A tyrosine on a helical face of this Bacteroidota plasmid stabilization protein is the landmark of the site, and the starting nanobody gathers its CDR2 around it. Structures and outcomes here are all computed, not measured: each change in binding reflects how a model rates the predicted interface.

Target: MKIKPFSTELSDEAEADFDKSYEFYYQDSPKVADTLFIRINLSFENIKQNPKSFPVAHKDVRKYVVKKFPFVIYYRIVDAVIQVAAIFHTSRNSEIWDERI

Starting nanobody: QVQLVESGGGLVQPGGSLRLSCAASGSTISLSADGWYRQAPGKQRELVAHIGLRGTTNYADSVKGRFTISRDNAKNTVYLQMNSLKPEDTAVYYCNEERVIVNIAEGGRIDWEDSWGQGTQVTVSS

Predicted structure:
Amino acid sequence: MKIKPFSTELSDEAEADFDKSYEFYYQDSPKVADTLFIRINLSFENIKQNPKSFPVAHKDVRKYVVKKFPFVIYYRIVDAVIQVAAIFHTSRNSEIWDERI
Amino acid sequence: QVQLVESGGGLVQPGGSLRLSCAASGSTISLSADGWYRQAPGKQRELVAHIGLRGTTNYADSVKGRFTISRDNAKNTVYLQMNSLKPEDTAVYYCNEERVIVNIAEGGRIDWEDSWGQGTQVTVSS
């Protein structure tokens, strides 16, 4: 029996967030940058398996704390789609919500 | 078990070009980061070019603009296009592959496995 799975869609802003972070780590350690990349994709898989299990951060946006890295994935659920709105370093201010939500 | 075989080295005049290839065998396609390193006699091995899992590239300053790393995942092959070669580029060139292993049963633990080729000689001399 096959259950219809959730899919993941990143906004242009979320892709830009990750690209900047990846480049930052890549300059110093390509292996760390690539490990972050793998960890982010594992995080997407974890979210898809239990999309409503993670806390609501703002309105209909939920947050997922990335394992082993100081990053948070902000996402919303629309039908069967995980819409990723942001991928932020944990030190960033959430004021960006007013511009992206 | 992964085996790496470099090819395409040789003797070339200054200003010439060579294309090195690094073919991987022994396992199915997986995620890997790849690099080219070189070692001249009496010197330490140095990074020449690197390509990450996402295709981001990085080059030693001494080769920027002259060398290009690329990867063909369908052929499990990594290339180094070397243009405008100089005598200072003379070295044994080694390919390196770092394969990622994700252990799902162990909470998503990430391991890296390194493989190295035996090297191919590049000699730039008039």

With each chain numbered sequentially, that tyrosine is Tyr26. Nearby, binder Leu53 lies against target Phe37 and Ile38, while binder Arg54 rests on target Phe18, Tyr22 and Phe37 and pairs with Asp19. CDR3 follows the target from Lys31 to Leu42. The baseline is the best design so far, initially this one.

Take Thr56→Val with Ile110→Ser, which badly hurts predicted binding. In the baseline, Thr56 sits against target Tyr26, and Ile110 covers target Thr35, Ile38 and Arg39. The mutant cannot be placed reliably. Losing isoleucine's hydrophobic cover is a plausible cause, though the changes are not separated.

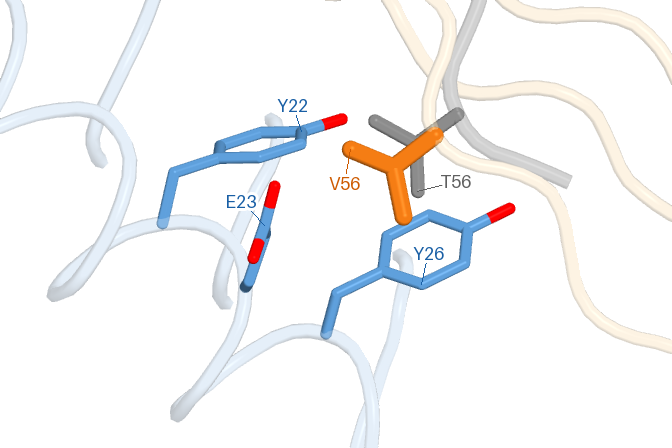
Thr56→Val beside target Tyr22, Glu23 and Tyr26, with the old side chain gray, the new one orange and target residues blue. These views use one predicted model apiece and draw its polar contacts as dashes; the discussion ignores those that don't recur across predictions.

It seems that Ile51→Trp, Leu53→His and Thr57→Gly together are highly unfavorable to modelled binding. Ile51 and Thr57 only graze target Tyr26, but Leu53 nestles against target Asp34, Phe37 and Ile38. No dependable complex emerges; polar histidine may suit that largely greasy patch poorly.

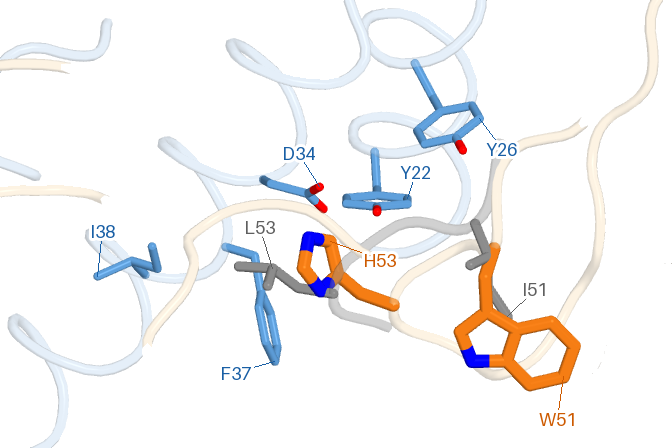
Leu53→His and Ile51→Trp, overlaid on the earlier pose, near target Tyr26, Asp34, Phe37 and Ile38.

Prediction places His50→Val with Leu53→Trp far below the baseline. His50 ordinarily hydrogen-bonds to target Tyr26 and touches Pro30. Valine cannot make that bond, and tryptophan may overfill leucine's space, but there is no trustworthy pose to check.

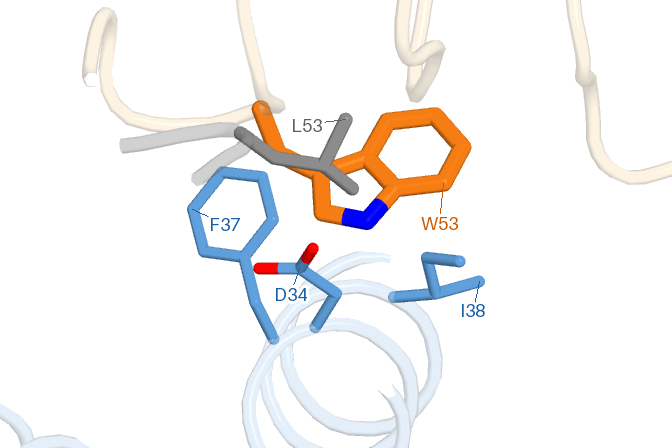
Leu53→Trp beside target Asp34, Phe37 and Ile38.

After Leu53→Arg, Val102→Tyr and Asp114→Trp, expected affinity is sharply reduced. Val102 normally meets target Leu42, while Asp114 only brushes target Lys31. The mutant's placement is uncertain. A charge at 53, beside target Phe37 and Ile38, could be costly, as could the new CDR3 bulk.

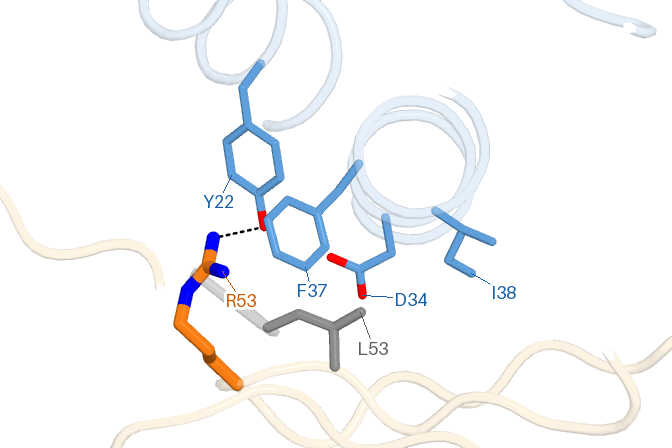
Leu53→Arg among target Tyr22, Asp34, Phe37 and Ile38.

Think of Leu53→Ile, Val100→Ile and Trp112→Tyr as a predicted downgrade. Both isoleucines keep their predecessors' contacts. Tyr112 retains tryptophan's contact with target Lys31 and hydrogen bond to Thr35, but no longer covers Asp34 and Ile38. Binder Ile110 also slips off target Thr35. The smaller ring is the likeliest culprit.

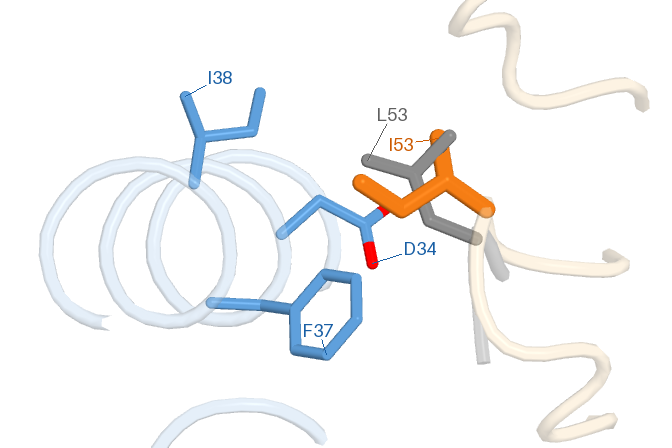
Leu53→Ile against target Asp34, Phe37 and Ile38.

The mutant bearing Leu53→Tyr and Val100→Phe is predicted to engage the target much less tightly. Both original side chains lean on target Ile38, so paired aromatic rings might crowd it, although the model settles on no clear arrangement.

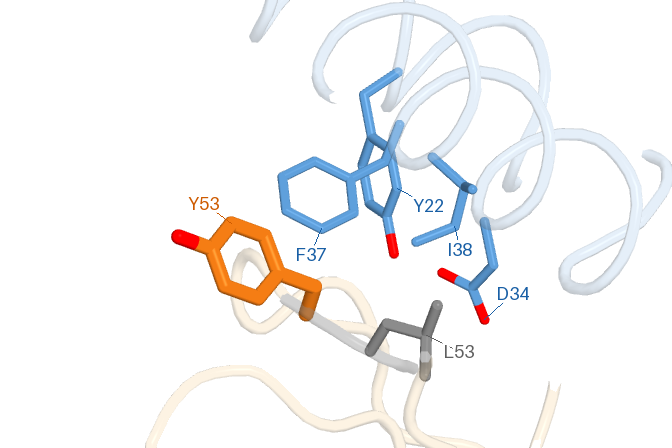
Leu53→Tyr near target Tyr22, Asp34, Phe37 and Ile38.

Now take Val100→Pro with Gly108→Asn, which helps predicted binding. Proline keeps the contact with target Ile38, asparagine keeps the backbone hydrogen bond to target Arg39, and binder Arg54 gains a salt bridge to target Glu15. Both changes restrict backbone freedom, so they may steady CDR3. This mutant becomes the baseline.

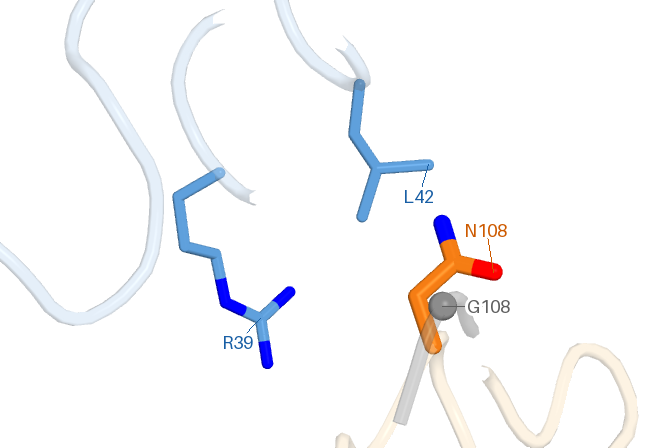
Gly108→Asn beside target Arg39 and Leu42.

It seems that Thr28→Asn, Asn108→Gly and Trp112→Tyr are unfavorable to computed binding. Position 28 makes no lasting target contact, and glycine preserves the bond to target Arg39. Tyr112 again gives up target Asp34 and Ile38. Its added hydrogen bond to the Thr35 backbone, and new ones from the CDR2 backbone to target Tyr22, apparently fail to compensate, though reverting 108 may also cost something.

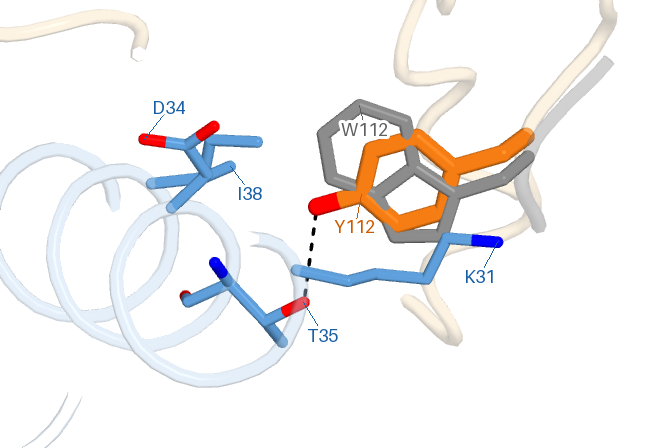
Trp112→Tyr among target Lys31, Asp34, Thr35 and Ile38.

The model places His50→Ile, Thr56→Phe and Pro100→Phe below the baseline. Packing largely survives, with Phe100 still on target Ile38. However, His50's hydrogen bond to target Tyr26 disappears, as does the one Thr56 makes to target Glu23 in this baseline. Those losses, or the loss of proline's rigidity, may be responsible.

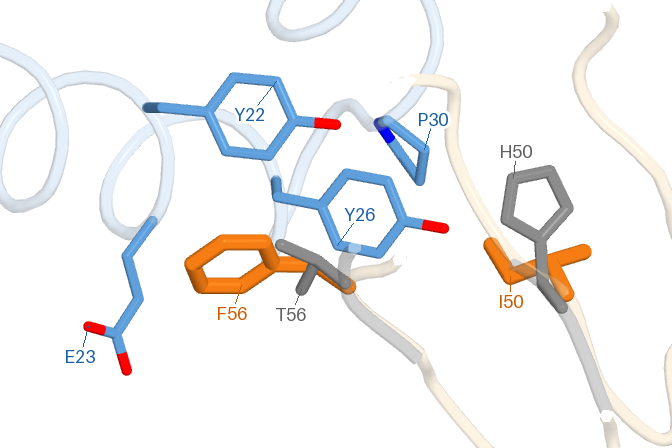
Thr56→Phe and His50→Ile around target Tyr22, Glu23, Tyr26 and Pro30.

Predicted affinity after Gly52→Asp and Asn108→Lys falls steeply. Gly52 lies just within reach of target Tyr22, Tyr26 and Asp34, and Asn108 bonds to target Arg39. The complex is unresolved, but each change would bring like charges together: aspartate near Asp34, lysine near Arg39.

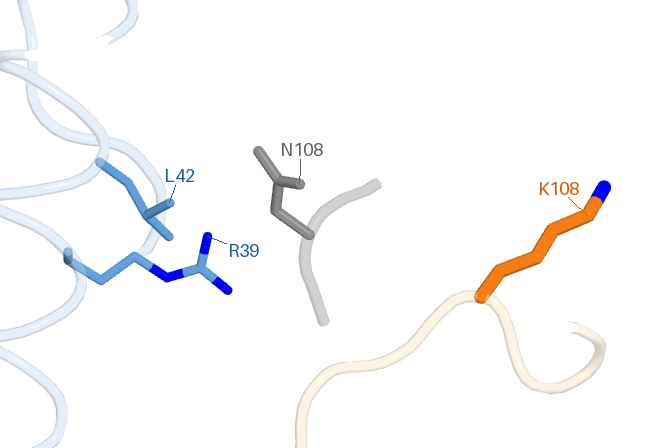
Asn108→Lys, superposed on the earlier pose, beside target Arg39 and Leu42.

Think of Gly52→Ile with Glu98→Tyr as a large downgrade to modelled binding. Tyrosine cannot reproduce Glu98's salt bridge to target Lys31, and branched isoleucine may not fit where glycine sits. Without a credible pose, both explanations remain guesses.

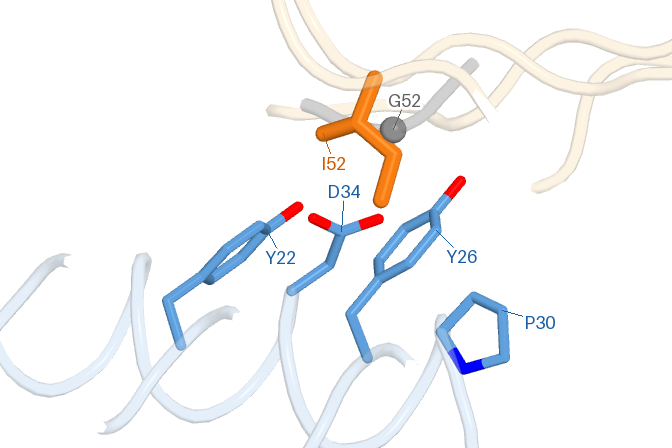
Gly52→Ile, overlaid on the earlier pose, among target Tyr22, Tyr26, Pro30 and Asp34.

The binder bearing Gly52→Ser, Thr56→Leu and Arg99→Lys is expected to hold the target more tightly. Ser52 hydrogen-bonds to target Tyr22 and presses on Tyr26. Leu56 stays against both rings and trades threonine's hydrogen bond to target Glu23 for packing, while position 99 remains off the interface. A snugger fit around the tyrosines seems to outweigh binder His50 releasing Tyr26 and binder Arg54 releasing Glu15. All three changes carry forward.

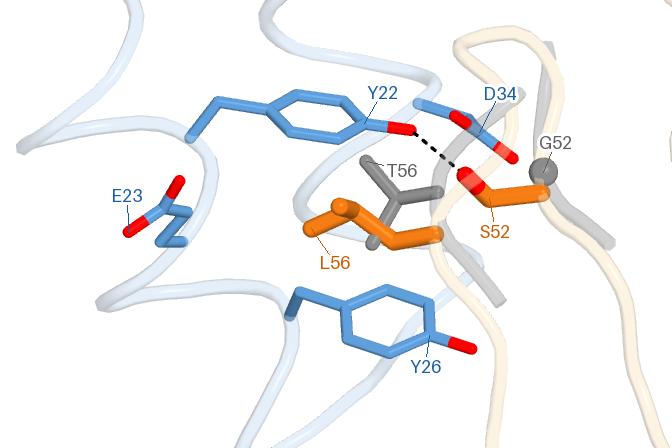
Thr56→Leu and Gly52→Ser beside target Tyr22, Glu23, Tyr26 and Asp34.

Consider the binder's own Asp34→Met, together with Leu53→Ile and Ile104→Pro: the set helps predicted binding. Ile53 keeps target Asp34 and Phe37 but leaves Ile38, and binder Thr57 gains a backbone hydrogen bond to target Tyr26. Binder positions 34 and 104 have no steady partner on the target before or after, so contacts hardly explain the gain. This is the new baseline.

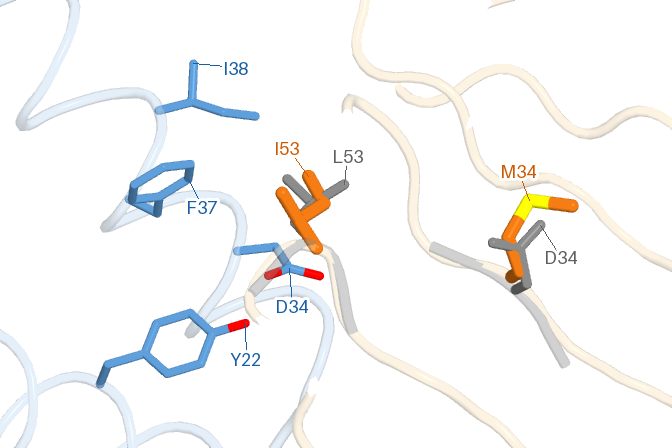
Binder Leu53→Ile and Asp34→Met, shown with target Tyr22, Asp34, Phe37 and Ile38.

It seems that Arg109→Gln with Trp112→Asp is strongly unfavorable to computed binding. Arg109 merely skims target Arg39, whereas Trp112 spans target Lys31, Asp34, Thr35 and Ile38. Aspartate would remove that broad cover and put a negative charge near Asp34, probably explaining why no convincing complex forms.

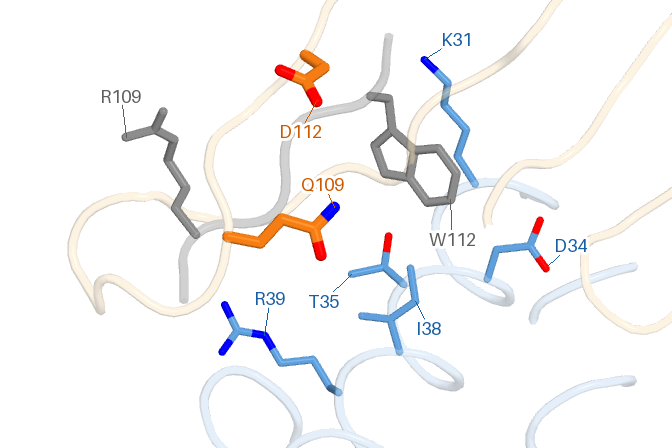
Trp112→Asp and Arg109→Gln along target Lys31, Asp34, Thr35, Ile38 and Arg39.

Prediction puts Ser52→Gln, Arg54→Lys and Leu56→Thr far below the baseline. Gln52 adds hydrogen bonds to target Asp34 and the Pro30 backbone. Lys54 keeps the aromatic packing and the salt bridge to target Asp19, but loses a backbone bond to Tyr22. Thr56 retains only packing against target Tyr26, and binder His50, Asn58 and Asn108 also shed contacts. The longer glutamine may displace CDR2 despite its extra bonds.

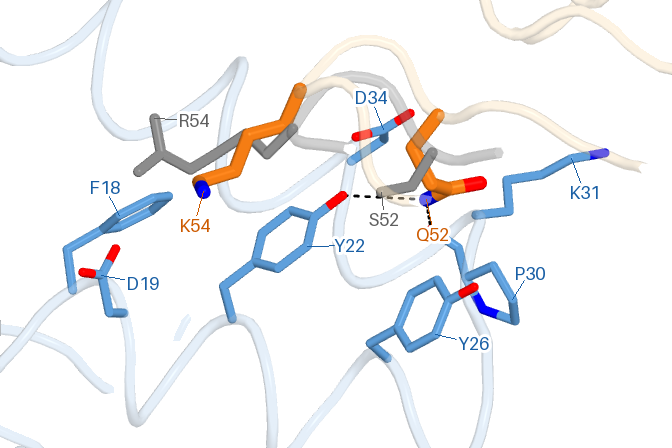
Arg54→Lys and Ser52→Gln near target Phe18, Asp19, Tyr22, Tyr26, Pro30 and Asp34.

After Glu98→Thr, Pro100→Phe and Asn108→Trp, predicted affinity is about unchanged. Thr98 exchanges the salt bridge with target Lys31 for packing, Phe100 reaches target Lys31 and Asp34 as well as Ile38, and Trp108 keeps asparagine's contacts with target Arg39 and Leu42. Binder His50 regains target Tyr26 as binder Thr57 and Asn58 lose their backbone bonds to it. Gains and losses appear to cancel, and the baseline stands.

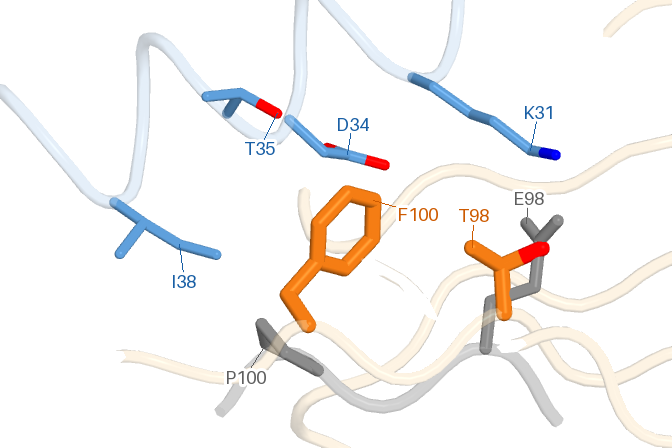
Pro100→Phe and Glu98→Thr beside target Lys31, Asp34, Thr35 and Ile38.

The best design overall carries Asp34→Met, Gly52→Ser, Leu53→Ile, Thr56→Leu, Arg99→Lys, Val100→Pro, Ile104→Pro and Gly108→Asn. Its interface is confidently modelled, and its predicted binding is far better than the starting nanobody's.

Final nanobody: QVQLVESGGGLVQPGGSLRLSCAASGSTISLSAMGWYRQAPGKQRELVAHISIRGLTNYADSVKGRFTISRDNAKNTVYLQMNSLKPEDTAVYYCNEEKPIVNPAEGNRIDWEDSWGQGTQVTVSS

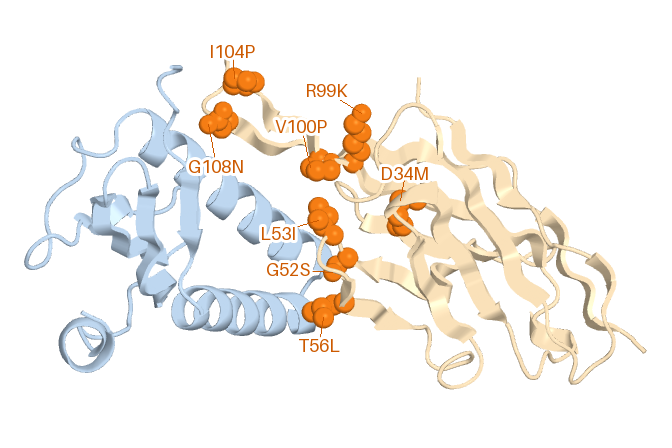
The final complex, with the target pale blue, the binder pale orange and side chains that differ from the start as orange spheres.

Since every change comes in company, preferences at single positions are inferences. In CDR2, the predictions favor a close fit around the target's aromatics: a small serine at 52 and leucine at 56 for Tyr22 and Tyr26, backbone hydrogen bonds from 56 through 58 to Tyr26, leucine or isoleucine at 53 against Phe37, and arginine at 54 reaching Asp19. In CDR3 they favor tryptophan at 112 and isoleucine at 110 over target Ile38, with valine at 102 on target Leu42. Binder Glu98, Pro100 and Asn108 serve well, although threonine, phenylalanine and tryptophan together do about equally.

The predictions argue against larger or acidic residues at 52, aromatic or charged ones at 53, and shrinking 110 or 112. Extra hydrogen bonds do not appear to repay the loss of close packing on this helical face.